# Varying a nanobody against a Lebetimonas CDC27 family protein

The target is a CDC27 family protein from an unclassified Lebetimonas, possibly a single domain of it.

Target sequence: MTLAKNYYKNGDYENALKWAKNANLQNKNKPESWIIVAKSLYKLNQKQKAIKILKIYYDYTKNKDILNIIERMKNGETF

Starting nanobody, numbered sequentially along the chain: QVQLQESGGGLVEAGGSLRLSCLGSGLGVLLLDMGWFRQAPGKEREFVASISWDGDSTNYADSVKGRFTISRDNAKNTVYLQMSSLKPEDTAVYYCAGLQDGTPSVWGQGTQVTVSS

A model of the two together, with the target as the first chain:
């Protein structure tokens, strides 16, 4: 997870996406990796895909922090 | 650890149809490109079809184009292989796989498809 966060902070959103997906393979319900996937997609001009994956994650986990991120993305906020 | 479980295999007559399902356990499956592979008796396991994690891109082996359709339903964490116009040469164990950079990294246990003439 640290690797994906560092790529995201450095603006390498393609590698951030790749490594955050890799972290998700451990079948953990941690929101951080899903948030990095979504934020990376958002930065890669794939806003609707970012929102779609967060909605799926919310439906499974009911993590309220995800709703806030979805609304901020719908409003065009910078991440 | 993500796990994959195939179902829907069986015996079908030539020209028939069958739908295979691959149920993923664990939310990480929703972010994987997914594929179907098959292994006939005495042959190497071969690629059948793949679908991107978001469902927007699919790919098929030439031997199944026009007859098989891969799809996914991320709300059910499930990938499907709809098989039509089945031929005896489609007889094989069919495996679902999760893909990382196009390479299988996690496999299901397989489901037998037998096509009789």
């Amino acid at each position: 997870m640290t690797l994906a966060k560092n790529y995201y902070k450095n603006g390498d959103y393609e590698n951030a996406l790749k490594w955050a997906k890799n972290a998700n393979l451990q079948n953990k319900n941690k929101p951080e990796s899903w948030i990095i996937v979504a934020k990376s997609l958002y930065k890669l001009n794939q806003k609707q895909k970012a929102i779609k994956i967060l909605k799926i994650y919310y439906d499974y986990t009911k993590n309220k922090d995800i709703l806030n991120i979805i609304e901020r993305m719908k409003n065009g906020e910078t991440f | 650890q993500v796990q994959l479980q195939e179902s829907g295999g069986g015996l079908v007559e030539a020209g028939g149809s069958l739908r295979l399902s691959c149920l993923g356990s664990g939310l990480g499956v929703l972010l994987l490109d997914m594929g179907w592979f098959r292994q006939a008796p005495g042959k190497e396991r071969e690629f059948v079809a793949s679908i991107s994690w978001d469902g927007d891109s699919t790919n098929y082996a030439d031997s199944v184009k026009g007859r098989f359709t891969i799809s996914r339903d991320n709300a059910k964490n499930t990938v499907y292989l709809q098989m039509s116009s089945l031929k005896p040469e489609d007889t094989a164990v069919y495996y679902c796989a999760g893909l990382q950079d196009g390479t299988p990294s996690v496999w299901g246990q397989g489901t037998q498809v037998t096509v009789s003439s």

Every structure and outcome here comes from prediction, and none was measured in a laboratory.

## 1. L30V

In the nanobody's CDR1, L30 rests against target W34 and Y60. Shortening it to valine is predicted to improve binding, and this mutant becomes the incumbent. V30 keeps W34 and trades Y60 for I56, although a few contacts disappear elsewhere, including a hydrogen bond to target Y60. A compact, branched side chain may fit this hydrophobic helical surface better.

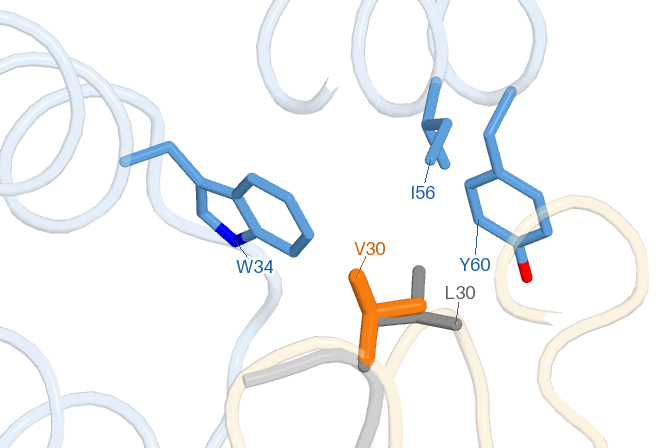
L30V beside target W34, I56 and Y60, with the old side chain gray, the new one orange and target residues blue. Only one of the repeated predictions is pictured each time, with dashes for its possible hydrogen bonds; only those that persist from model to model count as bonds in the text.

## 2. G26I

CDR1's G26, which only grazes target N29 and Y60, becomes isoleucine. The substitution is computed to be unfavorable. I26 merely brushes target N24 and L25, while binder L31 and W53 gain contacts. The contacts do not explain the setback.

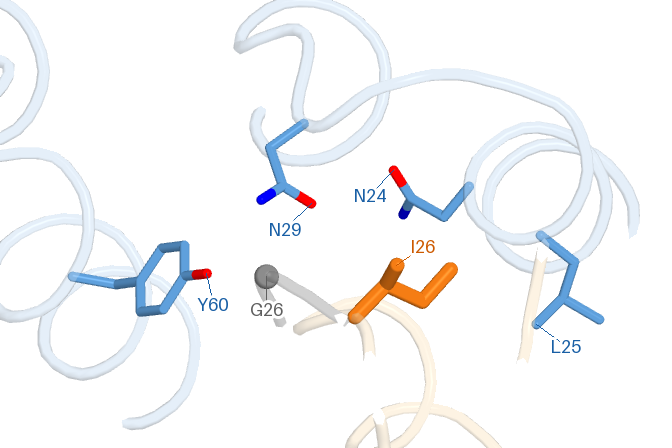
G26I with target N24, L25, N29 and Y60.

## 3. L32M

L32, also in CDR1, lies against target L25. Methionine here is favored by the calculation and is carried forward. The partner is still L25, so the flexible, unbranched chain perhaps just settles against it more comfortably.

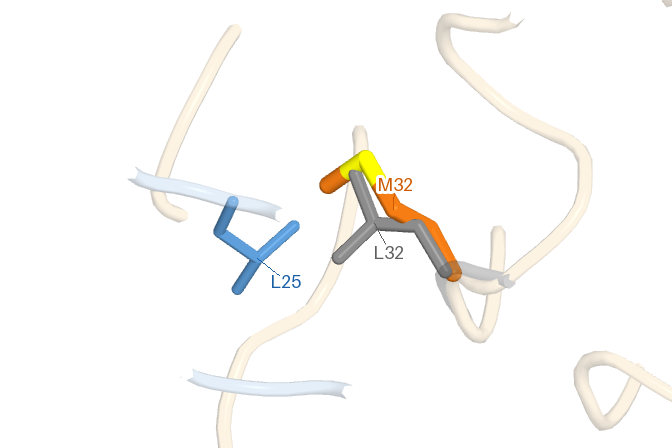
L32M with target L25.

## 4. G26I

G26I returns, now alongside M32, in a design where the glycine lightly touches target Y60. The mutant is predicted to bind more weakly and is dropped. I26 reaches target L25, but the pose shifts, separating binder V30 from target I56 and binder Q100 from target L25. The added bulk may be accommodated at the expense of existing packing.

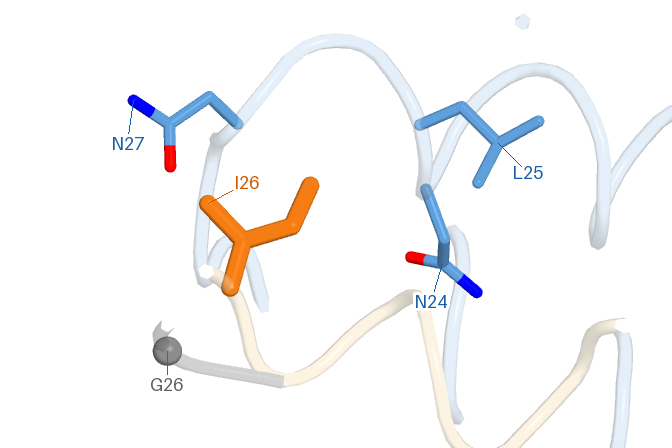
G26I with target N24, L25 and N27, the old binder superimposed on the new pose.

## 5. G26I, G28D, T103R

G26I is joined by G28D in CDR1 and T103R in CDR3, two positions with no stable target contact. The trio comes out behind in the prediction. I26 now lies against target Y60, but neither new charge finds a lasting partner. No single substitution can be blamed.

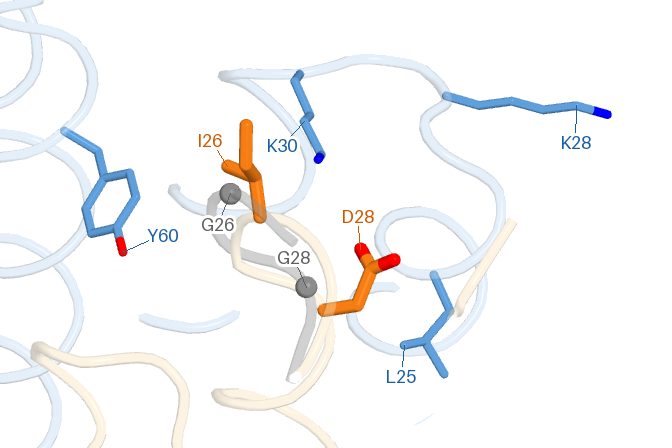
G26I and G28D with target L25, K28, K30 and Y60.

## 6. G26I, G28L, D101L

G26I is now paired with leucines at the uninvolved G28 and at CDR3's D101, which skims target K18. This mutant is predicted to bind more tightly, and all three substitutions enter the incumbent.

I26 meets target Y60 and makes a backbone hydrogen bond to N29. L28 grazes target L25 and N29, and L101 packs against target K18 and W19. Binder Q100 gains a hydrogen bond to the backbone of target N22, though it and M32 leave L25. Broader hydrophobic contact may help, but the credit belongs to the group.

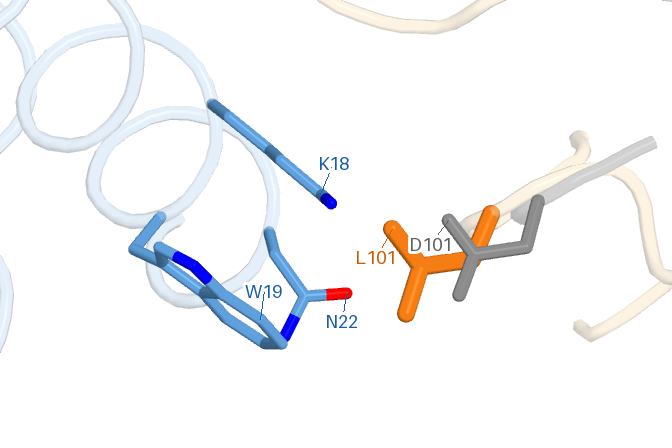
D101L with target K18, W19 and N22.

## 7. L27W, L101D, T103R

CDR1's L27 nestles among target N29, W34, Y57 and Y60. It becomes tryptophan, while L101, on target K18 and W19, reverts to aspartate and the free T103 becomes arginine. The calculation strongly disfavors the combination. W27 holds only W34 and Y57, and binder Q100 loses its hydrogen bond. D101 forms a salt bridge with target K18, but this and some new packing elsewhere apparently fail to compensate.

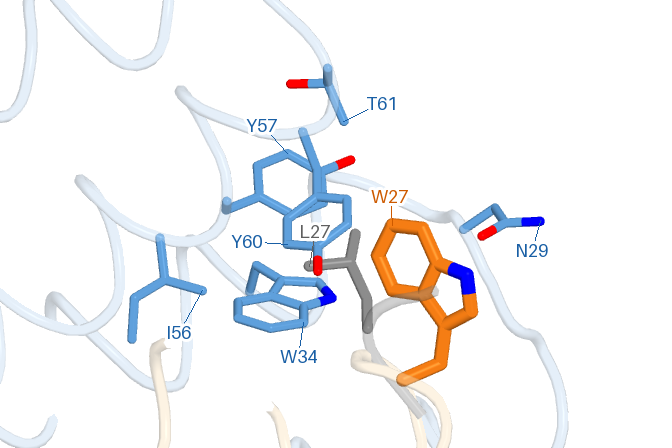
L27W with target N29, W34, I56, Y57, Y60 and T61.

## 8. L27Y, V30F, L101N

Aromatic rings replace L27 and V30, which share target W34, and asparagine replaces L101 beside target K18 and W19. The mutant comes out far behind in the prediction. No reliable pose emerges, so crowding around W34 is only a guess.

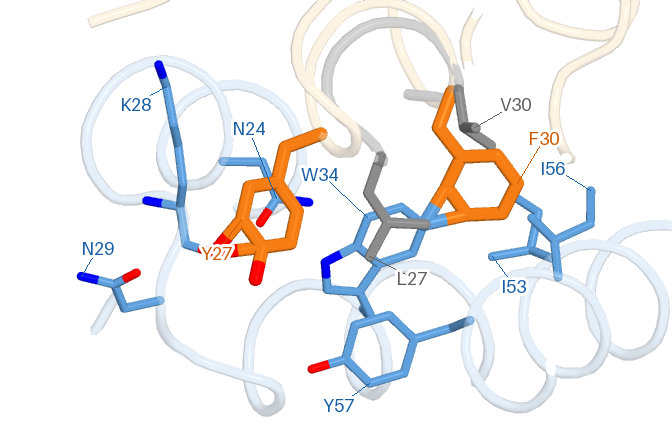
L27Y and V30F with target N24, K28, N29, W34, I53, I56 and Y57.

## 9. L28G, V30L, L101D

Three positions regain their starting residues: L28 near target L25 and N29, V30 on W34 and I56, and L101 on K18 and W19. This is predicted to impair binding severely. L30 misses I56, D101 has no stable partner, and binder Q100's hydrogen bond goes. These losses plausibly outweigh the contacts that binder L31 and M32 recover.

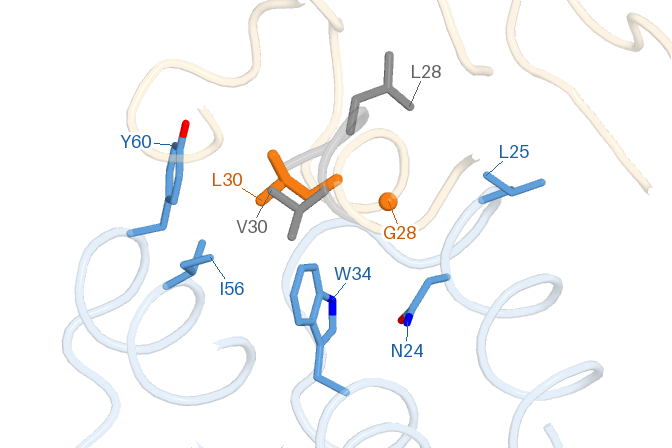
V30L and L28G with target N24, L25, W34, I56 and Y60.

## 10. L27W

Here tryptophan alone replaces L27 among target N29, W34, Y57 and Y60. It is computed to be highly unfavorable. Yet W27 keeps all four partners and adds target T61, so the contacts offer no explanation. Touching more residues need not mean fitting better.

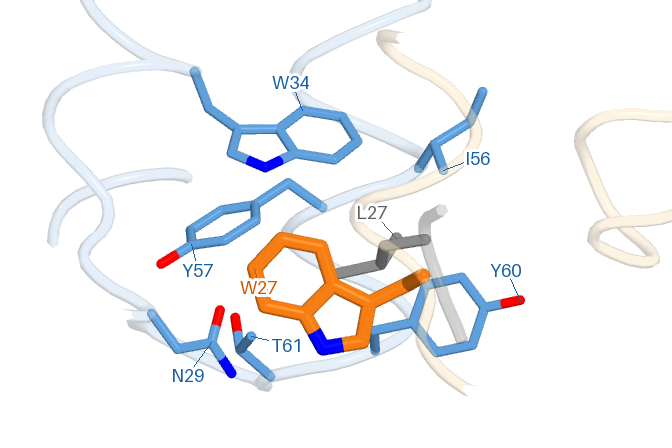
L27W with target N29, W34, I56, Y57, Y60 and T61.

## 11. L27Q, L31G, D54K

L27 becomes polar glutamine, and L31, which covers target N24, W34 and V37, becomes glycine. CDR2's D54, salt-bridged to target K49, becomes lysine. The mutant is predicted to bind much more weakly, and the model cannot place it confidently. Lost hydrophobic surface and repulsion from K49 could both contribute.

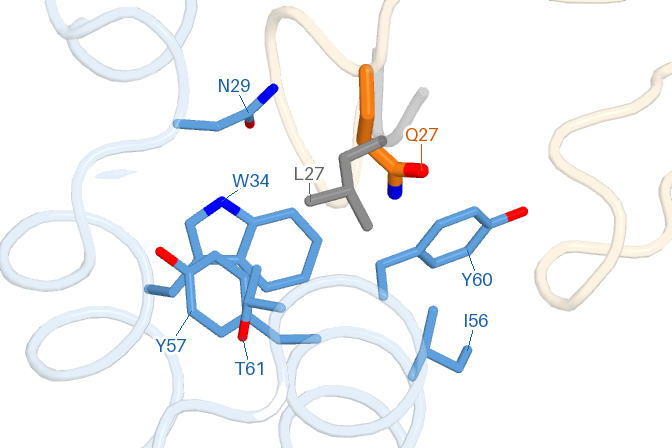
L27Q, overlaid on the earlier design's pose, with target N29, W34, I56, Y57, Y60 and T61.

## 12. L101D

Only L101, against target K18 and W19, changes this time. Aspartate is disfavored by the calculation. It scarcely reaches K18, and binder Q100 loses its hydrogen bond, although M32 regains target L25. This isolates a benefit of leucine, probably from covering the tryptophan and the lysine's aliphatic stem.

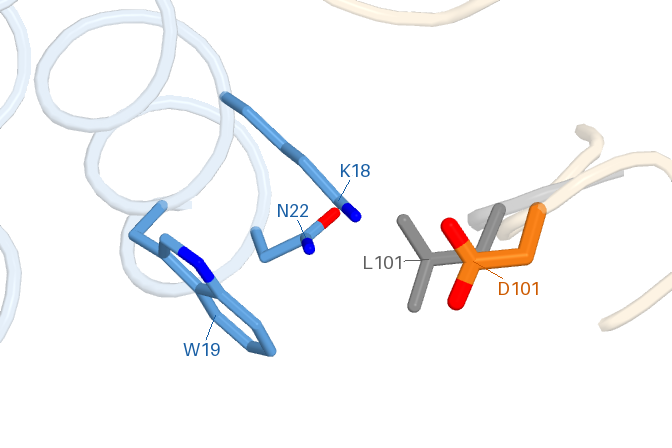
L101D with target K18, W19 and N22.

## 13. L27V, V30I, D56L

Around target W34, L27 shrinks to valine and V30 grows to isoleucine. CDR2's D56, also salt-bridged to target K49, becomes leucine. The set is computed to be very unfavorable, with no dependable pose. Either reshaped packing or the missing charge could be responsible.

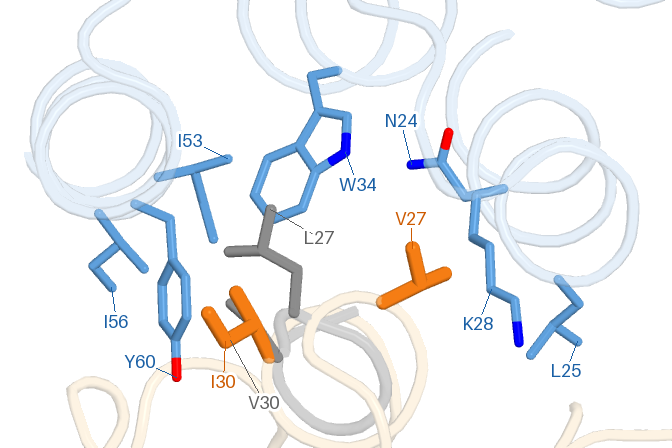
L27V and V30I with target N24, L25, K28, W34, I53, I56 and Y60.

## 14. I26G, V30L, Q100S

I26, at target N29 and Y60, and V30, at W34 and I56, return to their starting residues. Q100, hydrogen-bonded to target N22, becomes serine. Binding is predicted to be greatly impaired, and the placement is uncertain. Serine may be too short to reach N22, but its effect is not separable from the reversions.

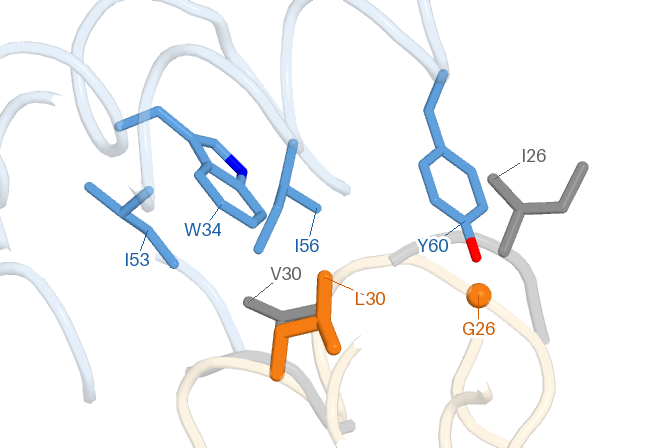
V30L and I26G with target W34, I53, I56 and Y60.

## 15. L31V, D56G, S105E

This mutant shortens L31 on target N24, W34 and V37, removes D56's side chain from target K49, and puts glutamate at CDR3's S105, which brushes target L25. It falls far behind in the prediction. Without a trustworthy pose, reduced packing and a lost salt bridge remain conjectures.

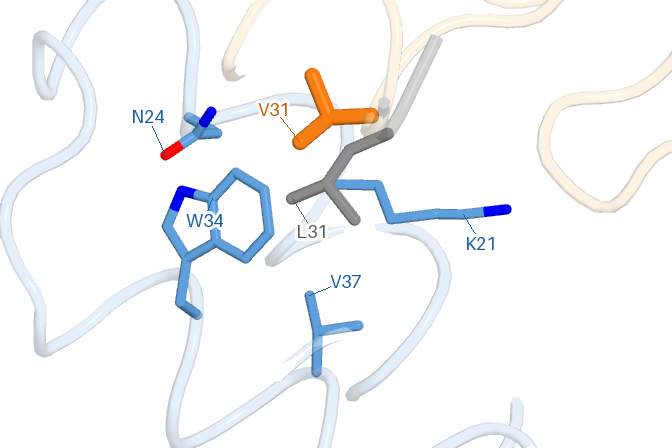
L31V, overlaid on the earlier design's pose, with target K21, N24, W34 and V37.

## 16. L27F, W53Y, D54S

Phenylalanine replaces L27 at the target's aromatic cluster. In CDR2, tyrosine replaces W53 on target K21 and L41, and serine replaces D54 at K49. The calculation heavily disfavors this mutant and settles on no convincing pose. A smaller ring and a missing charge may loosen CDR2, though F27 could also be at fault.

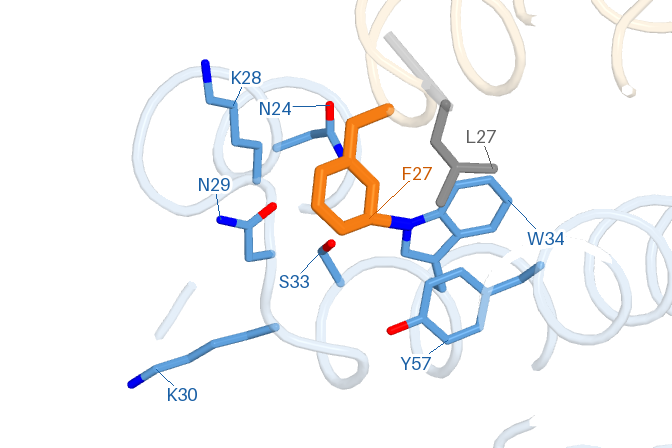
L27F with target N24, K28, N29, K30, S33, W34 and Y57.

## 17. L28A

L28, only lightly touching target L25 and N29, is trimmed to alanine. The mutant is predicted to bind far more weakly. A28 tucks against target N24 and L25, and some packing is gained elsewhere. However, binder V30 loses target I56, L101 loses W19, and Q100 loses its hydrogen bond. Position 28 may influence how the whole nanobody sits.

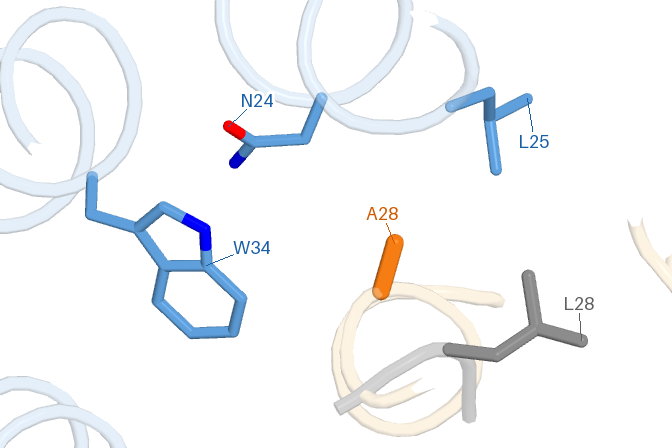
L28A with target N24, L25 and W34.

## 18. L27W, L28D, T103R

L27, among target N29, W34, Y57 and Y60, again becomes tryptophan, now with aspartate at the lightly engaged L28 and arginine at the free T103. The combination is predicted to improve binding and becomes the incumbent.

W27 keeps those four partners, adds target K28 and T61, and makes a backbone hydrogen bond to target N24. Binder D28 forms a salt bridge with target K28, I26 gains target W34 and Y57, and M32 regains L25. R103 still has no stable contact. Since W27 was disfavored alone, D28 may anchor the loop so that the large ring fits, although no mutant isolates this.

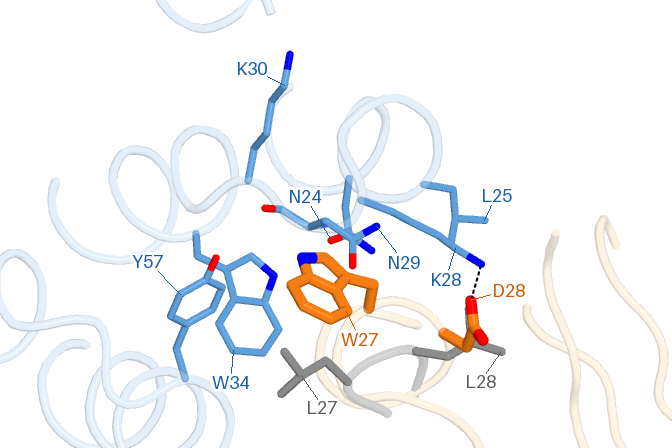
L27W and L28D with target N24, L25, K28, N29, K30, W34 and Y57.

## The final design

Mutant 18 is the best overall, with a confidently modelled interface and far better predicted binding than the start. It carries G26I, L27W, G28D, L30V, L32M, D101L and T103R.

Final sequence: QVQLQESGGGLVEAGGSLRLSCLGSIWDVVLMDMGWFRQAPGKEREFVASISWDGDSTNYADSVKGRFTISRDNAKNTVYLQMSSLKPEDTAVYYCAGLQLGRPSVWGQGTQVTVSS

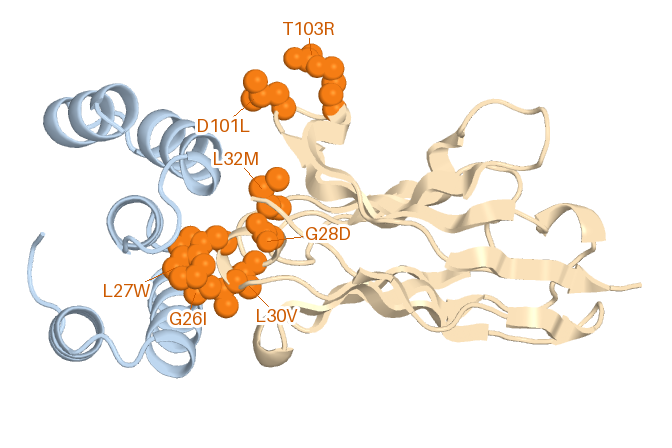
The final complex, with the target pale blue, the binder pale orange and side chains that differ from the start as orange spheres.

## What this target wants

The predictions favor a largely hydrophobic CDR1 spread over target W34, Y57 and Y60. Binder I26 and W27 cover these rings, compact V30 reaches target I56, L31 covers target V37 and I53, and M32 meets target L25. In CDR2, the large ring of W53 spans target K21, L41 and I53.

Around this core, the favored design places acids opposite lysines: binder D28 at target K28, and D54 and D56 at target K49. In CDR3, Q100 hydrogen-bonds to target N22. Leucine is preferred to aspartate at 101, though it is not among the final design's main contacts.

The calculations argue against alanine at binder position 28 and against introducing I26 or W27 alone, as both were favored only in combination. Shrinking L31 or removing a CDR2 acid also looks risky, although these changes were tested only alongside others. Neighboring CDR1 substitutions are best judged together.